Client: The target is an acetyltransferase from Veronia: MQFVPVDLSRHLSLCLGFRKDAYQLSFGHTEGFDEDITKNWYQAISTHPDVGFYLVMNKGECIGQVEFRNALEDHEGVLFGHINLLYLIPEYRHKGLGEQLQQYALNAFKARGCKKATLRFYWNNTGGKKFYQKHGWRPVGHEGPKGQLMELFLDTWPS

The starting nanobody, numbered sequentially along the chain, is: QVQLVESVGGLVQPGDSLRLSCAASGPTSRIQAMAWFRQVPGKEREFVSHIDSLGIILYADSVEGRFTISRDSAKRTVYLQMNTLAPEDTAAYYCAADLGGFWWFNLADAFDSWGQGTLVTVSS

Modelled complex:
Amino acid sequence: MQFVPVDLSRHLSLCLGFRKDAYQLSFGHTEGFDEDITKNWYQAISTHPDVGFYLVMNKGECIGQVEFRNALEDHEGVLFGHINLLYLIPEYRHKGLGEQLQQYALNAFKARGCKKATLRFYWNNTGGKKFYQKHGWRPVGHEGPKGQLMELFLDTWPS
Amino acid sequence: QVQLVESVGGLVQPGDSLRLSCAASGPTSRIQAMAWFRQVPGKEREFVSHIDSLGIILYADSVEGRFTISRDSAKRTVYLQMNTLAPEDTAAYYCAADLGGFWWFNLADAFDSWGQGTLVTVSS
Repeated sequence: MQFVPVDLSRHLSLCLGFRKDAYQLSFGHTEGFDEDITKNWYQAISTHPDVGFYLVMNKGECIGQVEFRNALEDHEGVLFGHINLLYLIPEYRHKGLGEQLQQYALNAFKARGCKKATLRFYWNNTGGKKFYQKHGWRPVGHEGPKGQLMELFLDTWPS
Repeated sequence: QVQLVESVGGLVQPGDSLRLSCAASGPTSRIQAMAWFRQVPGKEREFVSHIDSLGIILYADSVEGRFTISRDSAKRTVYLQMNTLAPEDTAAYYCAADLGGFWWFNLADAFDSWGQGTLVTVSS
């Protein structure tokens, strides 16, 4: 499995398709998915040094996408990373491959000196909830109508 | 609970400028993005602009080039500079905060905290 930087001149349509499917998984529909805003976001992050934006390749096939924001700082000055997206196409789900996507993001956070990672799972993504709980993620704050913010402390997390 | 307070809006003429502010208080350390939305009575809230914790900025197409979002150094106050206002910009403007890094920032449902709204009226 390889993580290849997205090249928007070649990969934009593929990334939009994956993100739309991720929208469907998060909300159970795609009514609010805005392709133009998503394109503008990808253009904004494609050159940002603190954003990870990768395709997941397996034996020459693109099977997913990883997006994360690195070296964020909370109010107390603690560095953290936030996972925006760990996406696999349907054929590659539920085969233990999600751990490799998580490992890639968390290693990137550790390399930048982050002390913790955060993410949000959404209510329609019950497989994601079980996965994150299994890997030591803990809830932060109140559950909301859209899902649950989670955190993981990196100083105790081995690869 | 994060609380958001918008500045007073106003009544202006076409072509005028107006600056809105939104101050956040409470557990603001969890704010990952702040945004402006607007709403005309009888319509859904419409995305206007967004700024996230990395300083990445997005605008709705209808306001790009005329509106500018910015924030103070403490990242607790966000501003919306509205230039070249037209009657179609008349709306209630709302500040919103995303506490959980919600990626779908153009959706009102993405935001955890909201201001009370402030009316901007541009004469026709």

Consultant: The structures and binding effects discussed here may be plausible, but all are computed rather than measured.

Client: What does Ser29Asp do in the binder's CDR1?

Consultant: It is predicted to make little difference. Serine and aspartate both rest against the target's His75, and the added charge finds no new partner. The starting design remains the template.

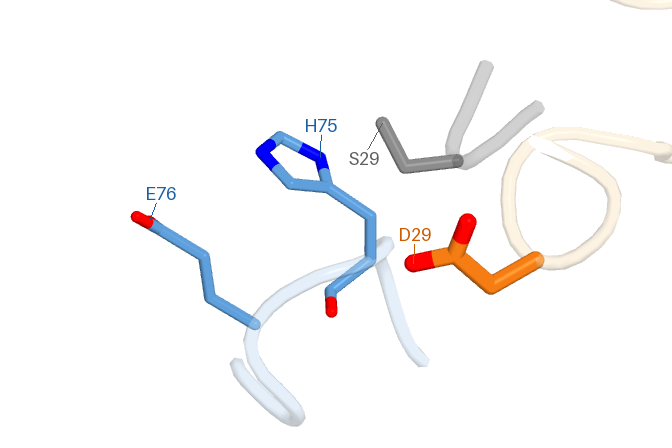
Ser29Asp beside target His75 and Glu76, with the old side chain gray, the new one orange and target residues blue. Here and below, any dashes link polar atoms that lie close in one sampled model; the discussion ignores those that don't recur across predictions.

Client: And Ala110Gly, in CDR3?

Consultant: This is expected to help, and the mutant becomes the template. Alanine's backbone hydrogen bond to target Lys146 disappears, and glycine only grazes target Arg120. Meanwhile, binder Trp103 gains a backbone hydrogen bond to the target's Arg19 and packs against its Glu67 and Leu85. A more flexible loop may settle differently, though that is an inference.

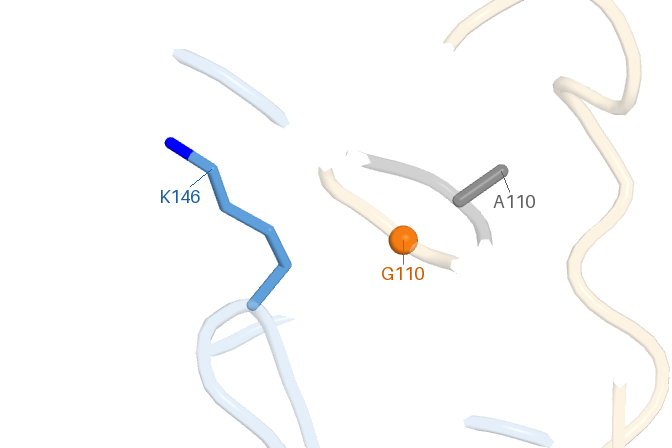
Ala110Gly with target Lys146.

Client: What about Asn106Tyr in the same loop?

Consultant: The prediction is a more stable complex, so this becomes the template. Asparagine packs against target Ile37. Tyrosine keeps that contact, lies against target Asp34 and hydrogen bonds to its backbone, so a long ring with a polar tip seems to suit this patch. The gain comes even though binder Trp103 loses its newly acquired contacts.

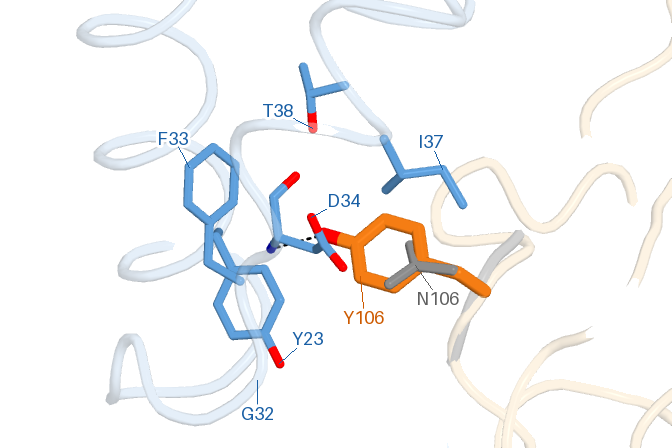
Asn106Tyr among target Tyr23, Gly32, Phe33, Asp34, Ile37 and Thr38.

Client: How does Phe105Thr, next door, fare?

Consultant: It is expected to hurt badly, and the template stays. Phenylalanine packs against the target's Ile37 and Trp41, whereas threonine holds no lasting contact, probably because it is too short to reach that hydrophobic surface. Binder Phe102 also loses touch with target Lys146.

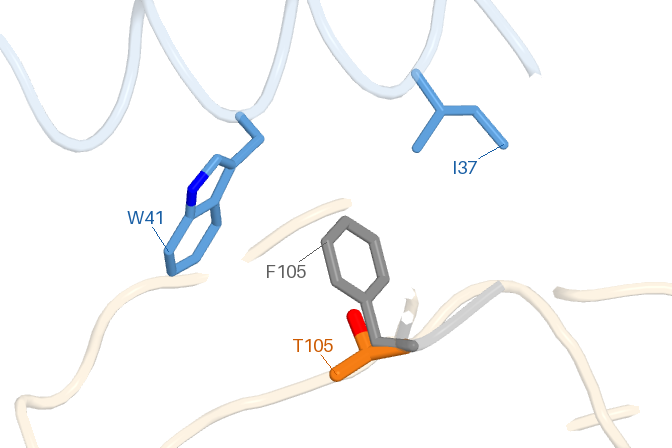
Phe105Thr with target Ile37 and Trp41.

Client: And Asp112Tyr, late in CDR3?

Consultant: No real change is expected. In the template, aspartate only brushes target Arg120. Tyrosine lies against target Gly144 and Pro145 instead, without evident benefit, so aspartate stays.

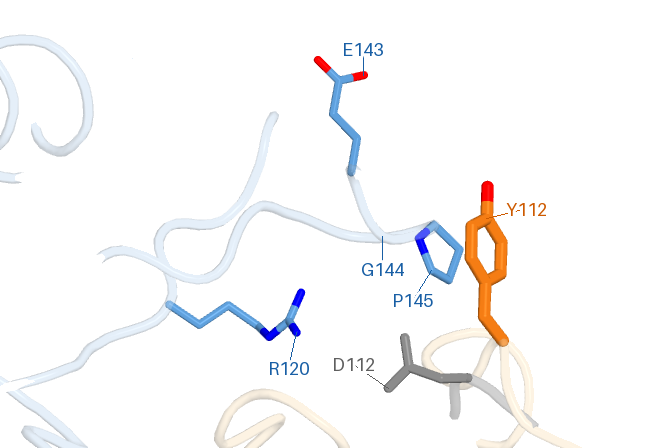
Asp112Tyr near target Arg120, Glu143, Gly144 and Pro145.

Client: What happens with Trp103Asp, in the middle of CDR3?

Consultant: It is predicted to stabilize the complex and is carried into the template. Tryptophan packs against the target's Arg19, Thr38, Trp41 and Asn84, with a backbone hydrogen bond to Tyr122. Aspartate gives up that packing but keeps the backbone bond, rests against Tyr122, and adds hydrogen bonds to it and to target His82. These polar partners may suit a small acceptor better than a bulky ring.

Elsewhere, binder Arg30 gains packing and a hydrogen bond with target His75, while binder Phe102 loses contact with target Phe27 and Arg120.

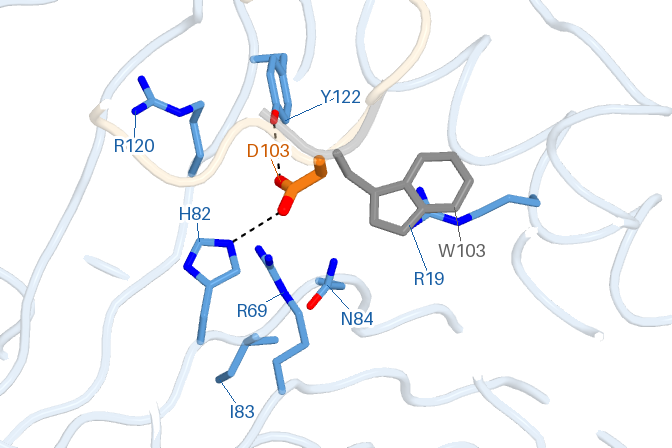
Trp103Asp amid target Arg19, Arg69, His82, Ile83, Asn84, Arg120 and Tyr122.

Client: Back at position 105, what does Phe105Lys do?

Consultant: It is predicted to destabilize the complex, so phenylalanine stays. The ring's packing on target Trp41 is lost, and lysine brings a positive charge near target Arg69, which probably repels it. A new contact between binder Ile56 and target Ile45 does not compensate.

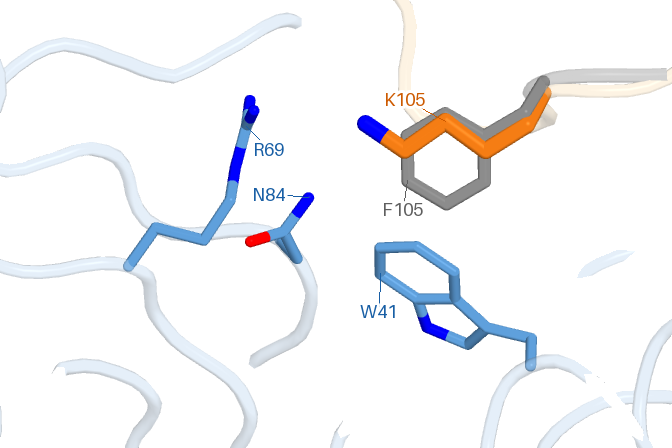
Phe105Lys with target Trp41, Arg69 and Asn84.

Client: And the CDR3 charge reversal Asp109Lys?

Consultant: The predicted effect is neutral, leaving the template unchanged. Aspartate hardly reaches target Lys146, while lysine packs against target Phe27 and Pro145. Other losses may offset this: binder Ile56 leaves target Trp41, and target Tyr122 loses its packing with binder Phe102 and its bond to the backbone of binder Asp103.

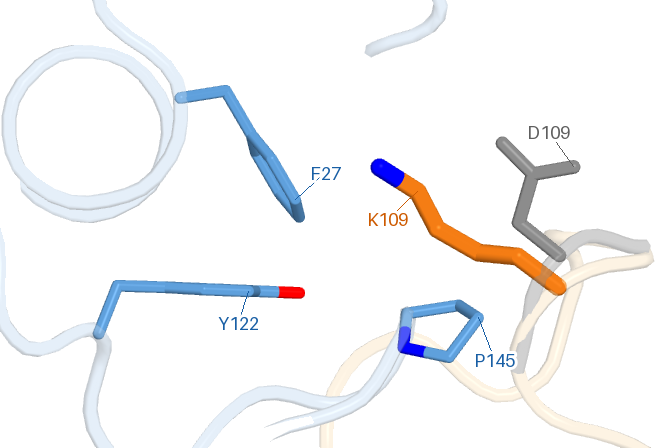
Asp109Lys near target Phe27, Tyr122 and Pro145.

Client: What about Tyr106Thr?

Consultant: That is expected to hurt, and tyrosine is retained. In the template it packs against the target's Phe33, Asp34 and Ile37 and bonds to the Asp34 backbone. Threonine, like the original asparagine, reaches only Ile37, which suggests that reach matters here. Binder Gln32 gains a bond to the backbone of target Glu73, and binder Leu107 meets target Gly32, but these fall short of making up the loss.

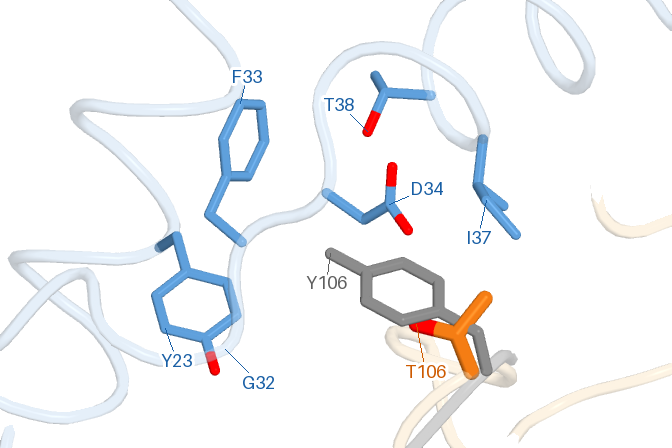
Tyr106Thr among target Tyr23, Gly32, Phe33, Asp34, Ile37 and Thr38.

Client: How does Phe102Trp in CDR3 compare?

Consultant: Predicted stability is about the same, so the template stands. Both rings pack against target Tyr122 and Lys146, and tryptophan also reaches target Phe27 and Arg120. Binder Gln32 bonds to the target's Glu73 backbone, and the backbone of binder Gly101 to target Arg120. The contacts don't explain the lack of gain.

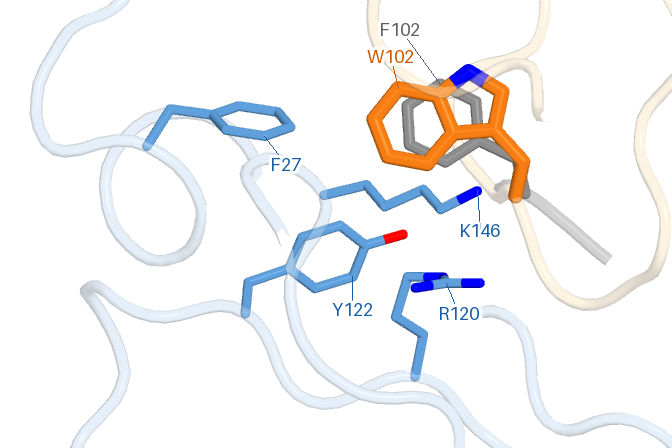
Phe102Trp with target Phe27, Arg120, Tyr122 and Lys146.

Client: And Leu54Trp, in CDR2?

Consultant: A less stable complex is predicted, and leucine stays. Both side chains pack against the target's His48, Asp50, Arg69 and Leu72, so the contacts give no clear reason. The larger ring may simply fit less comfortably.

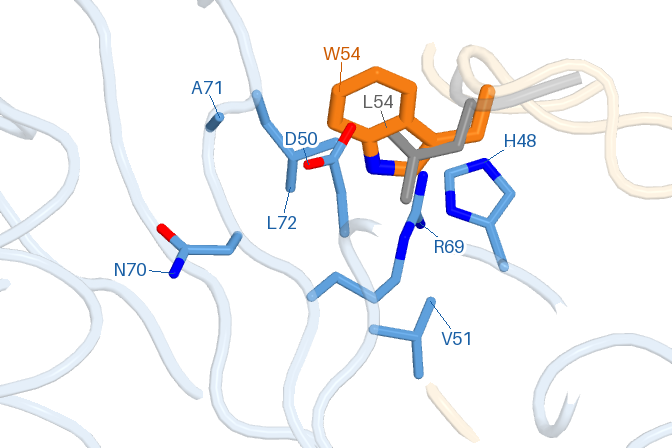
Leu54Trp beside target His48, Asp50, Val51, Arg69, Asn70, Ala71 and Leu72.

Client: What does Leu99Phe do, early in CDR3?

Consultant: It is expected neither to help nor to hurt, and is not adopted. Neither side chain stays in contact with the target. Binder Arg30 loses its hydrogen bond to target His75 at no apparent cost.

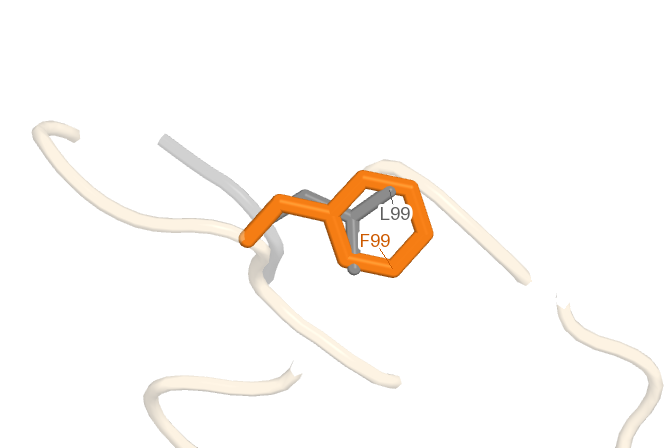
Leu99Phe, with no target residue close enough to draw.

Client: What if Gly110Ala restores the original residue?

Consultant: Little change is predicted, and the template keeps glycine. Glycine has no persistent target contact, while alanine recovers the backbone hydrogen bond to target Lys146. Glycine's earlier advantage may therefore depend on the surrounding loop, which has since changed at positions 103 and 106.

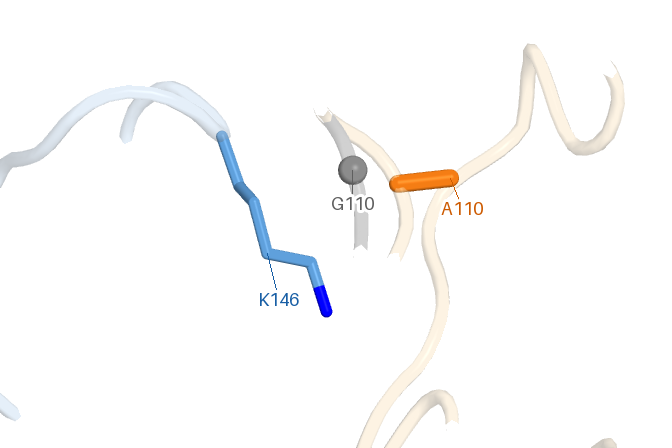
Gly110Ala with target Lys146.

Client: And Leu99Tyr?

Consultant: The expected effect is negligible, so leucine remains. Tyrosine also fails to engage the target steadily. Binder Gln32 bonds to the target's Glu73 backbone and the backbone of binder Gly101 to target Arg120, while binder Arg30 loses its bond to target His75.

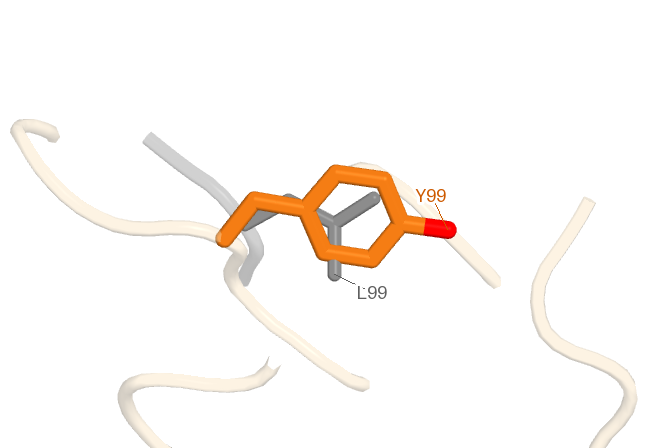
Leu99Tyr, with no target residue near enough to show.

Client: What about Gln32Val in CDR1?

Consultant: This one is expected to hurt, so glutamine is kept. It only skims target Glu73 and Phe80, and valine makes no lasting contact. So little is lost that the cause is uncertain. Glutamine does bond to the Glu73 backbone in several mutants, which valine's side chain cannot do.

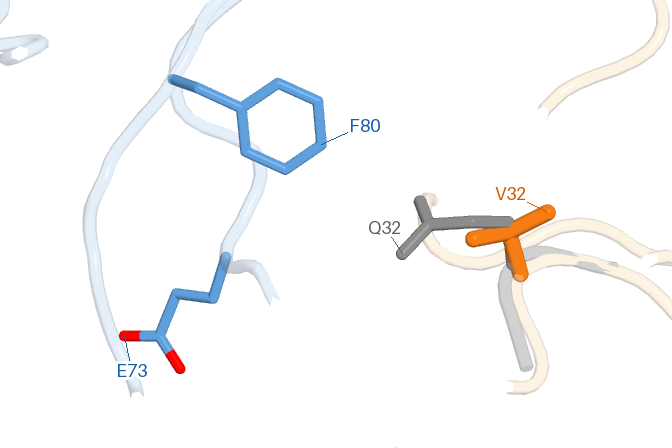
Gln32Val near target Glu73 and Phe80.

Client: How does Phe105Tyr fare?

Consultant: The complex is predicted to be about equally stable, and the template is unchanged. Tyrosine preserves the packing on target Trp41, touches target Arg69, and hydrogen bonds to it and to target Asn84. Binder Gln32, Ile56 and Gly101 also gain contacts with target Glu73, Ile45 and Arg120, respectively. Given the threonine and lysine mutants, the aromatic ring seems to be what counts.

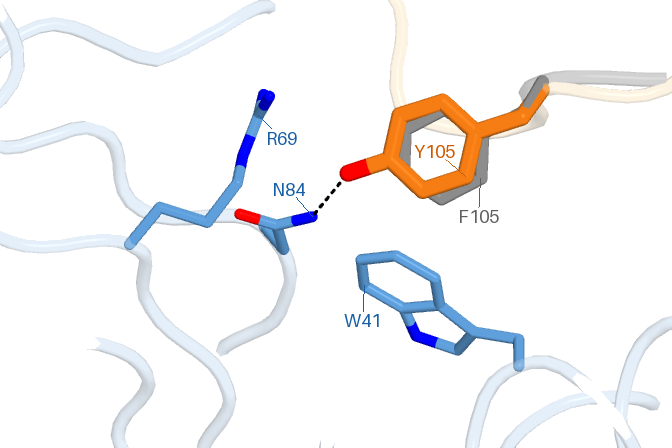
Phe105Tyr with target Trp41, Arg69 and Asn84.

Client: And Gly100Asp in CDR3?

Consultant: No net change is expected, so glycine stays. Its backbone hydrogen bond to target Arg120 gives way to salt bridges with target Arg120 and Lys146 and packing on target Leu149. However, binder Asp103 loses its hydrogen bonds to target Tyr122, and binder Arg30 its bond to target His75, which may cancel the benefit.

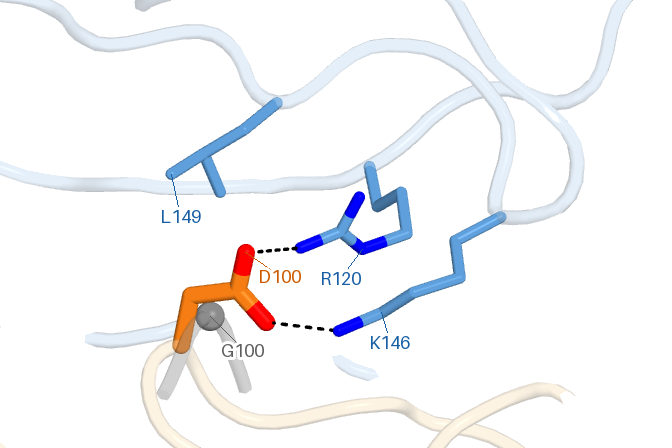
Gly100Asp with target Arg120, Lys146 and Leu149.

Client: Which design is best overall?

Consultant: The template carrying Trp103Asp/Asn106Tyr/Ala110Gly is predicted to bind far better than the start, with a confidently modelled interface. Its sequence is: QVQLVESVGGLVQPGDSLRLSCAASGPTSRIQAMAWFRQVPGKEREFVSHIDSLGIILYADSVEGRFTISRDSAKRTVYLQMNTLAPEDTAAYYCAADLGGFDWFYLADGFDSWGQGTLVTVSS

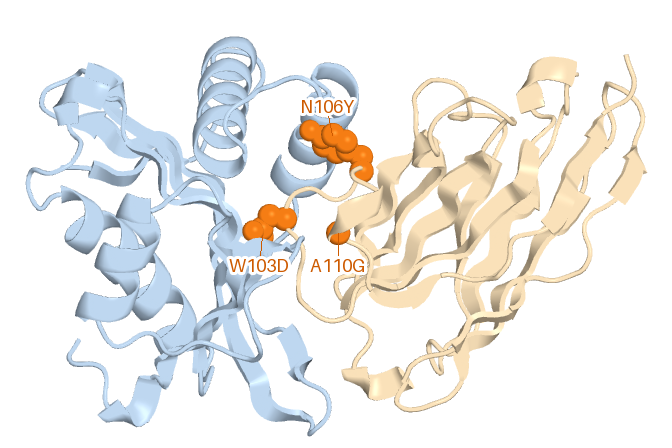
The whole final complex, with the target pale blue, the binder pale orange and side chains that differ from the start as orange spheres.

Client: What does this target want from a binder?

Consultant: The predictions favor a CDR3 that combines aromatic packing with well-placed hydrogen bonds. They call for phenylalanine or tyrosine at binder position 105, against target Trp41, and tyrosine at 106, reaching target Phe33, Asp34 and Ile37. At 103, aspartate is preferred to tryptophan and bonds to target His82 and Tyr122. Either phenylalanine or tryptophan serves at 102, and leucine at 54 and glutamine at 32 are worth keeping.

Binder Trp104 and Leu107 pack against target Tyr23 and Phe27, binder Ile56 and Leu58 against target Trp41, and binder Asp52 forms a salt bridge with target Arg69, though none of these binder residues is varied here.

The predictions argue against short side chains at 105 or 106, a positive charge at 105 near target Arg69, and tryptophan's bulk at 54. Extra contacts at 100, 109 or 112 bring no predicted gain, so each new contact is best weighed against what the rest of the interface gives up.